# Binder mutations against an Actinomycetes polyketide cyclase/dehydrase

The target is a polyketide cyclase/dehydrase from Actinomycetes.

Target sequence: MARMITEVSGVVTAPPDRVRDALVASLLPGGPHPEGTFVVEDTPGHRSTVELAADHLAIQGGWWYRGEWTVSTHPDGTLVEHRVRNVANRARWGVGLANGFFVGFAARTRESFAGTLADVAHELGATSQLT

Starting minibinder: MKLNIIVESSSGSVVLRQLSDNEVRVNIKFEGKNFILRQKIPADMKYREIFKIIMKELPKEIRGVKNLTSLMLLISEFMKKMVEAVEEEERQ

Backbone model:
């Protein structure tokens, strides 16, 4: 099964644990959050599944969208990687449509990611750069 | 035939309305912005074909959003409701 994959990465010049905490706070308001798998319900019927670990965050919608973020050590600080996956497990006839939608939107993923890293870096008194 | 889909969340909304036999509108409100797709369609077009057109054209209307993850989660719920509507029509 083919999945649509967008991958972007960047470096933040701060320690991985600080970058990870700032990143999680940016992406999951209302913290702190426990590690493990849990559901966030924004409004009744609008739910996301979150997987949170020391070096990984995944946020998954109700059908096809899964965004993944990983942090790891880099010589200049922290490497942050972001992947978007199509994880549809029903209505598979629509997978190509979801993939096609995302391809038409992919350039904005890199711009949004850069903005997220810049905000994290600003909070930490650090800098960021895409790779 | 009257296709009408509404998804709302704290981050925004996506509303699809079939305005006539020949036109659909998708309205996305997000981050204080309003993105609108107005799409002409042939009369009696099946929902599956309407969904295909919307997925091709809608990305072109969306610009300048900051929290892309929240937007993708919102749009994913909209797509889920579109899929459900397609499947319901095809059962009839």
């Amino acid at each position: 099964m083919a999945r649509m994959i967008t991958e972007v990465s960047g470096v933040v010049t701060a320690p991985p644990d600080r970058v990870r905490d700032a990143l999680v706070a940016s992406l999951l308001p209302g913290g702190p959050h426990p590690e493990g798998t849990f559901v966030v319900e924004d409004t009744p019927g609008h739910r996301s599944t979150v997987e949170l670990a020391a070096d990984h965050l995944a946020i998954q919608g109700g059908w096809w969208y899964r965004g993944e973020w990983t942090v790891s050590t880099h010589p200049d600080g922290t490497l942050v990687e972001h992947r978007v996956r199509n994880v549809a497990n029903r209505a598979r006839w629509g997978v190509g449509l979801a993939n096609g939608f995302f391809v038409g939107f992919a350039a904005r993923t890199r711009e949004s990611f850069a903005g997220t890293l810049a905000d994290v870096a600003h909070e930490l008194g650090a800098t960021s750069q895409l790779t | 035939m009257k296709l009408n889909i509404i998804v709302e969340s704290s981050s925004g909304s996506v509303v699809l309305r079939q305005l006539s036999d020949n036109e659909v509108r998708v309205n996305i409100k997000f981050e204080g912005k309003n993105f609108i797709l107005r799409q002409k369609i042939p009369a009696d077009m099946k929902y599956r074909e309407i969904f295909k057109i919307i997925m091709k054209e809608l990305p072109k209307e969306i610009r300048g959003v900051k929290n892309l993850t929240s937007l993708m989660l919102l749009i994913s719920e909209f797509m889920k409701k579109m899929v459900e509507a397609v499947e319901e029509e095809e059962r009839q």

All structures and binding effects described here are computed rather than measured.

## The binder's second helix and the loop before it

What do L68K and L73Q do to the starting design?

Result: Predicted binding is far weaker. Binder Leu68 originally rests on target Phe105, Thr109 and Ser112, and Leu73 on target Ile59 and Tyr65. Polar replacements probably suit these largely nonpolar patches poorly, but the mutant cannot be placed reliably enough to tell.

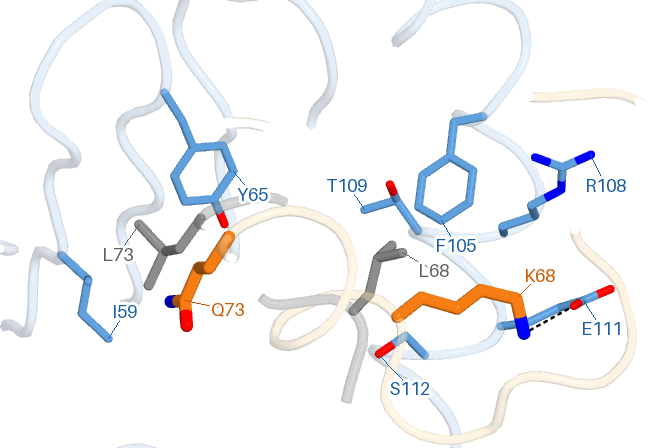
L68K and L73Q near target Ile59, Tyr65 and Phe105, with old side chains gray, new ones orange and target residues blue. Dashes in these pictures mark polar contacts in a single prediction; some don't hold up in repeat predictions, and the text doesn't count them.

How does I62N with V83P fare?

Result: It scores far below the starting design. Binder Asn62 only grazes target Arg108, giving up isoleucine's packing against Phe105 and backbone hydrogen bond to Arg108. Binder Pro83 loses valine's contacts with target Trp63, Ala91 and Trp93, and may also distort the helix.

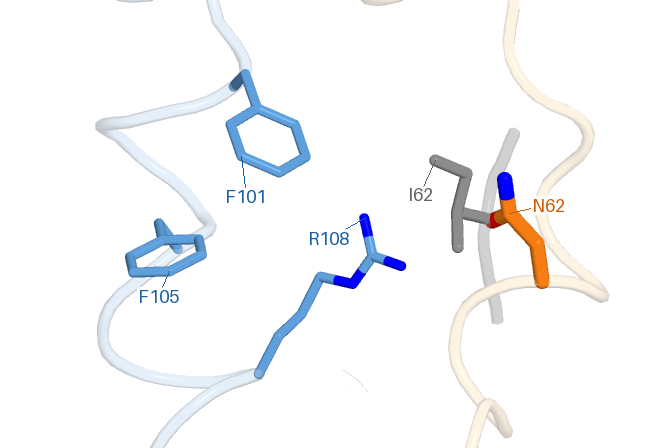
I62N beside target Phe101, Phe105 and Arg108.

What about V83F with E87R?

Result: The pair is predicted to weaken binding. Binder Phe83 keeps target Ala91 and Trp93 but loses Trp63. Reversing the charge at 87 removes a salt bridge to target Arg90 and a hydrogen bond to Trp93.

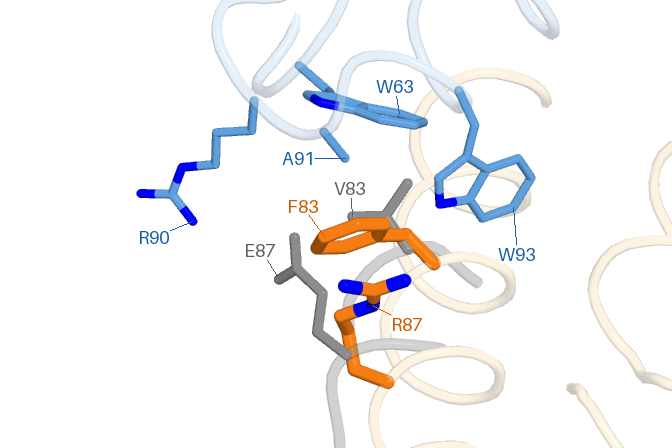
V83F and E87R near target Trp63, Arg90 and Trp93.

What happens with M72F and L73F?

Result: The mutant comes out far behind in the prediction. Binder Phe72 keeps methionine's aromatic partners, and Phe73 adds target Ser48 and Gly61. However, binder Glu77 loses its hydrogen bond to the target's Gly62 backbone, suggesting that the rings nudge the helix out of place.

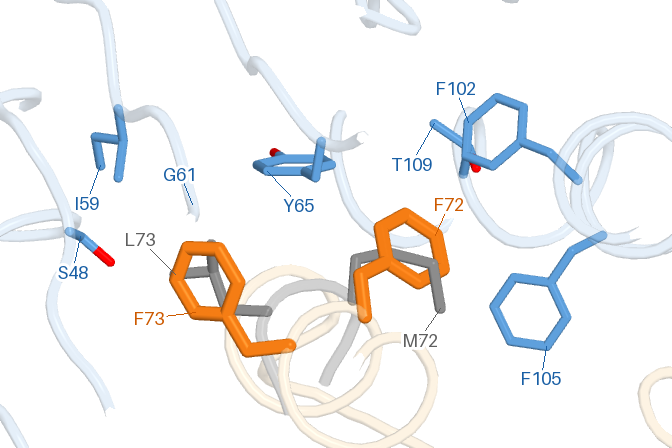
M72F and L73F among target Ile59, Tyr65, Phe102 and Phe105.

How do L68M, E77D and K80E perform together?

Result: Predicted binding is stronger, making this the best design so far. Binder Met68 keeps target Phe105 and Thr109, adds Arg108, and forms a backbone hydrogen bond to Ser112. Binder Asp77 hydrogen-bonds to target His46 instead of Gly62. Binder Glu80 stays against target Trp63 and takes over the Arg90 salt bridge from binder Glu87. An acid plausibly suits that arginine better than lysine does, though no mutation is tested alone.

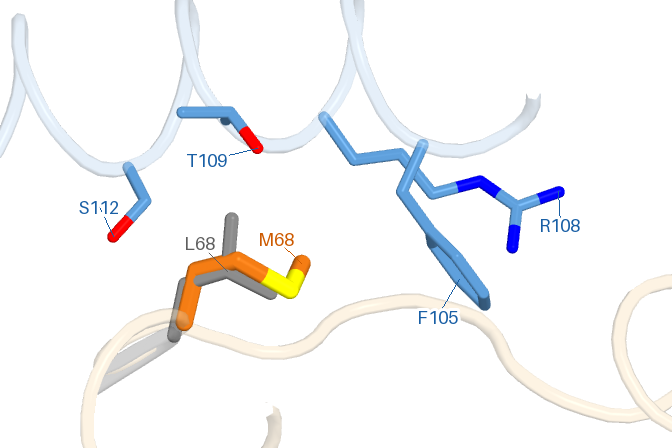
L68M against target Phe105, Arg108, Thr109 and Ser112.

What follows from E80H and E87R on this new background?

Result: They are predicted to be deleterious. Binder His80 still touches target Trp63 but loses the Arg90 salt bridge, while Arg87 gives up the hydrogen bond to target Trp93. Removing acids beside a target arginine is a likely cost.

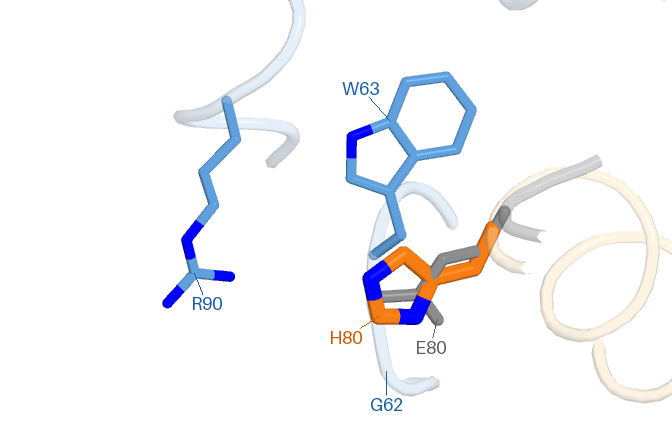
E80H near target Gly62, Trp63 and Arg90.

## The binder's first strand and second helix

How does S9Q with L74F compare?

Result: It scores below the best design so far. Binder Ser9 sits against target His46, whereas glutamine merely brushes it, Asp42 and Thr43. Binder Phe74 loses leucine's faint contact with the same histidine, so this edge appears looser.

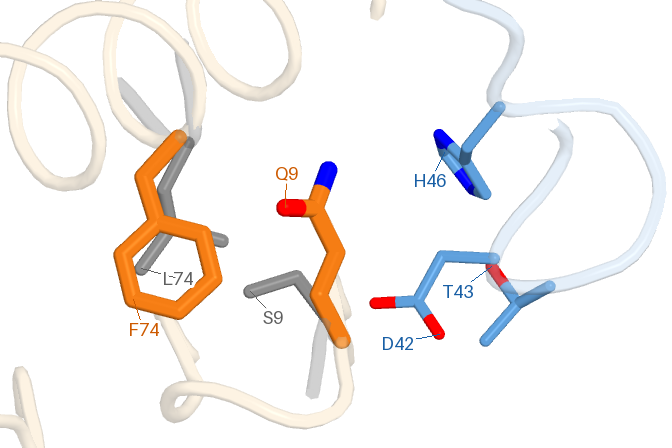
S9Q and L74F near target Asp42, Thr43 and His46.

What is the effect of M68W and M72E?

Result: Predicted binding is much weaker. Binder Trp68 retains methionine's contacts and adds a hydrogen bond to target Thr109. Binder Glu72 hydrogen-bonds to target Tyr65 and leaves Phe105. Burying a charge among aromatic rings may be costly, as may the tryptophan's bulk.

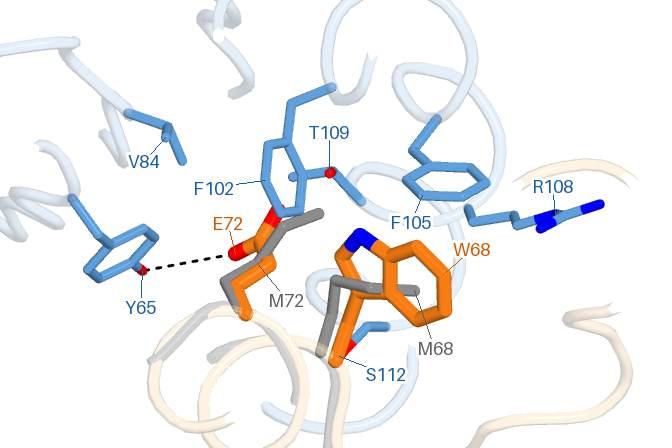
M68W and M72E among target Tyr65, Phe102, Phe105 and Thr109.

Where do S9N and M72W land?

Result: They come out behind in the prediction. Binder Asn9 adds target Asp42, while binder Ser10 stops packing against it. Binder Trp72 adds target Trp64 and Phe101 to methionine's partners. This broader contact does not explain the decline, though crowding might.

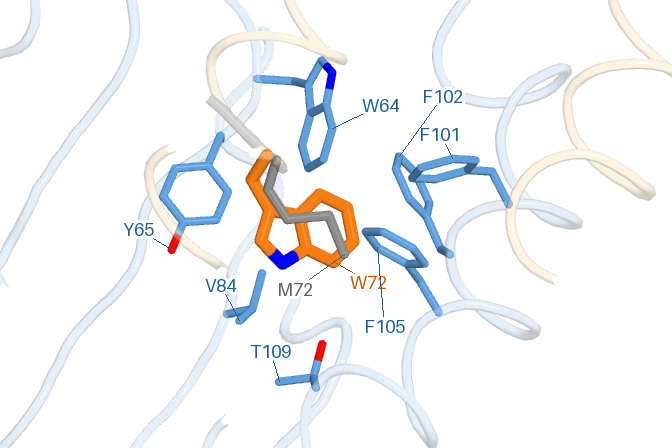
M72W among target Trp64, Tyr65, Phe101, Phe102 and Phe105.

What does L73T with V83L do?

Result: It is predicted to weaken binding. Binder Leu83 keeps valine's partners, while the shorter Thr73 holds target Tyr65 but no longer reaches Ile59. That lost hydrophobic contact could contribute.

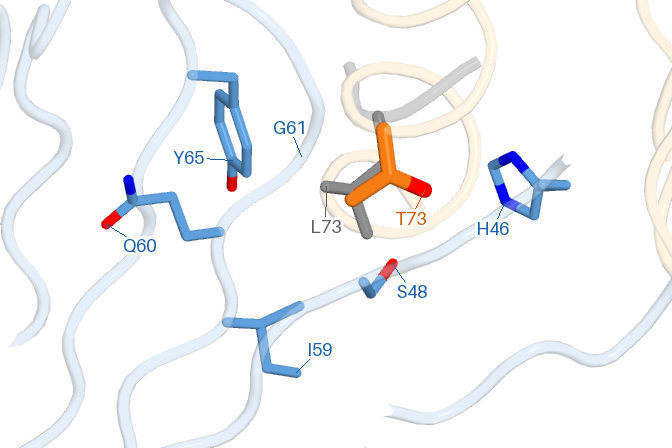
L73T near target Ile59 and Tyr65.

How about S9H with V83Y?

Result: The mutant scores below the best design so far. Binder His9 stays against target His46. Binder Tyr83 gains target Arg90 but loses Trp63, as phenylalanine did, suggesting that a ring fits poorly in valine's place.

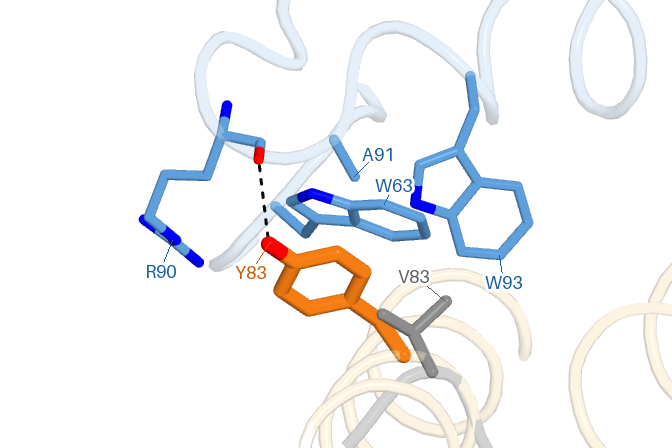
V83Y beside target Trp63, Arg90, Ala91 and Trp93.

What comes of S76M and V86A?

Result: The pair is predicted to be strongly deleterious. Binder Ser76 only skims the target, whereas methionine presses against Gly61, Trp63, Trp64 and Tyr65. Binder Ala86 still touches target Trp93. Binder Glu8 loses its backbone hydrogen bond to target Thr43, and binder Phe51 leaves Trp93, hinting that methionine wedges the surfaces apart.

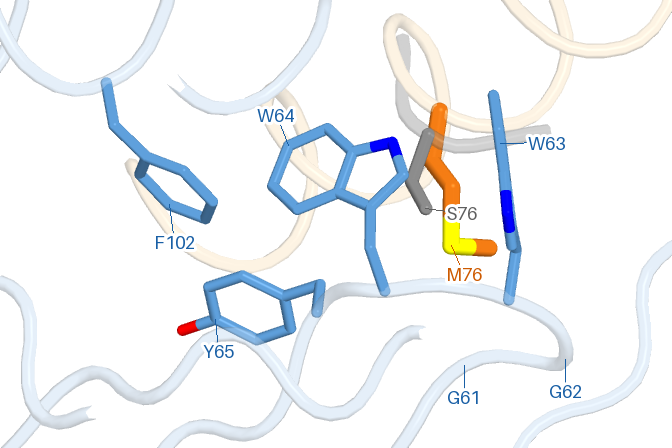
S76M against target Gly61, Trp63, Trp64 and Tyr65.

How do S9K and I75V fare?

Result: They are predicted to be roughly neutral and are not kept. Binder Lys9 still lies against target His46, and Val75 against target Phe101 and Phe102, consistent with little change.

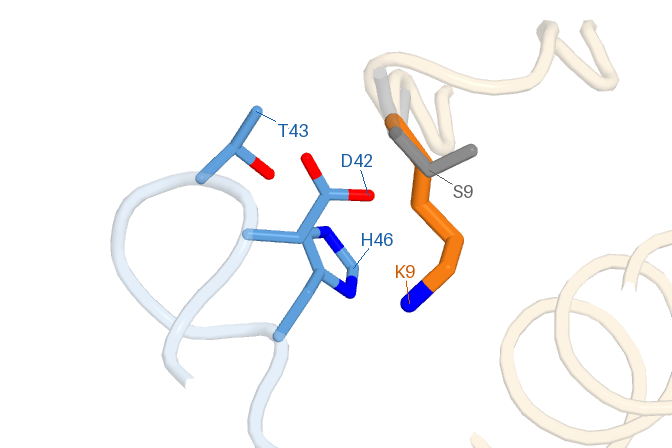
S9K near target Asp42, Thr43 and His46.

## Both binder helices and the first strand

What happens with K52R and E84D?

Result: They are predicted to strengthen binding, and the mutant becomes the best design so far. Binder Arg52 lies against target Leu97, as lysine did. Binder Glu84 had no lasting contact, but Asp84 forms a salt bridge with target Arg90, and binder Glu87 regains its own. This acidic cluster may explain the gain, although K52R could contribute.

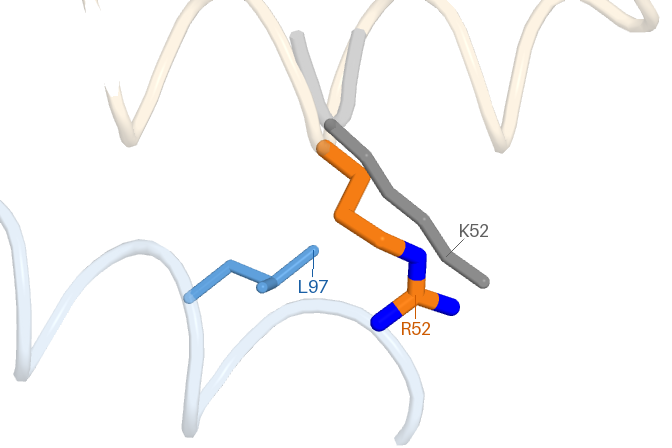
K52R beside target Leu97.

How does N4E with M72N compare?

Result: It comes out ahead in the prediction, so both mutations are carried forward. Binder position 4 has no persistent target contact either way. Binder Asn72 keeps target Tyr65 and Phe102 but releases Phe105, which binder Ile75 now touches. A smaller, uncharged residue may let the helix settle, but the contacts alone do not establish why.

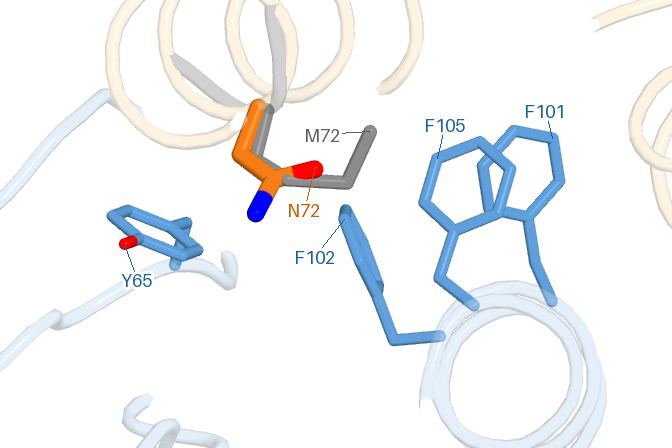
M72N among target Tyr65, Phe101, Phe102 and Phe105.

What do T69K, D77S and M79V do?

Result: Predicted binding is far weaker. Binder Lys69 keeps threonine's contact with target Trp69, reaches Ile59 and hydrogen-bonds to the Leu27 backbone. Binder Ser77 hydrogen-bonds to target His46, which aspartate was resting against. Binder Val79 keeps target Trp63 and adds Trp64, but loses methionine's reach to Ala98, Phe101 and Phe102, plausibly leaving a hydrophobic gap.

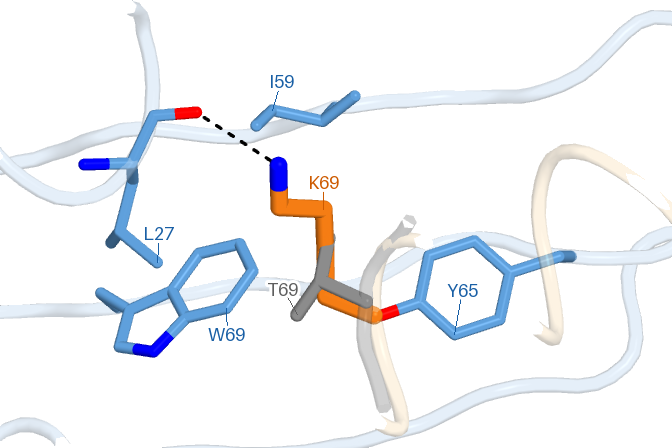
T69K near target Leu27, Ile59, Tyr65 and Trp69.

## The whole interface

The best design overall carries N4E, K52R, L68M, M72N, E77D, K80E and E84D. It scores far above the start, with a confidently predicted interface.

Final sequence: MKLEIIVESSSGSVVLRQLSDNEVRVNIKFEGKNFILRQKIPADMKYREIFRIIMKELPKEIRGVKNMTSLNLLISDFMEKMVDAVEEEERQ

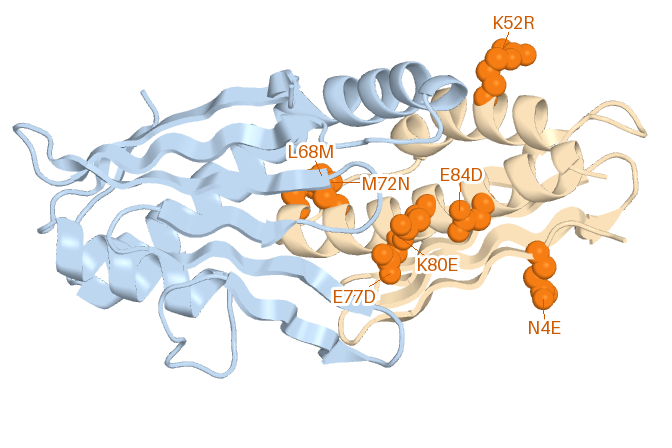
The final complex, with the target pale blue, the binder pale orange and side chains that differ from the start as orange spheres.

What does this target want from a binder? Every mutant combines mutations, so preferences at single positions are inferences.

The predictions favor hydrophobic cover for target Trp93, Leu97, Phe101 and Phe105, supplied by binder Phe51, Met55, Ile62, Met68 and Ile75. They also favor a long, flexible Met79 reaching target Phe101 and Phe102, Leu73 against target Ile59 and Tyr65, and a compact Val83 beside target Trp63 and Trp93.

Among polar residues, they favor acids at binder positions 80, 84 and 87 around target Arg90, a small Ser76 hydrogen-bonding to the target's Gly62 and Tyr65 backbone, and an uncharged Asn72. At the edge, binder Ser9 and Asp77 meet target His46, though lysine appears tolerated at 9.

The predictions disfavor aromatic rings at binder positions 72, 73 and 83, bulk at 76, polar replacements at 62 and 73, glutamate at 72, proline at 83 and arginine at 87. Several mutants that touch more of the target score lower, so fit appears to matter more than size.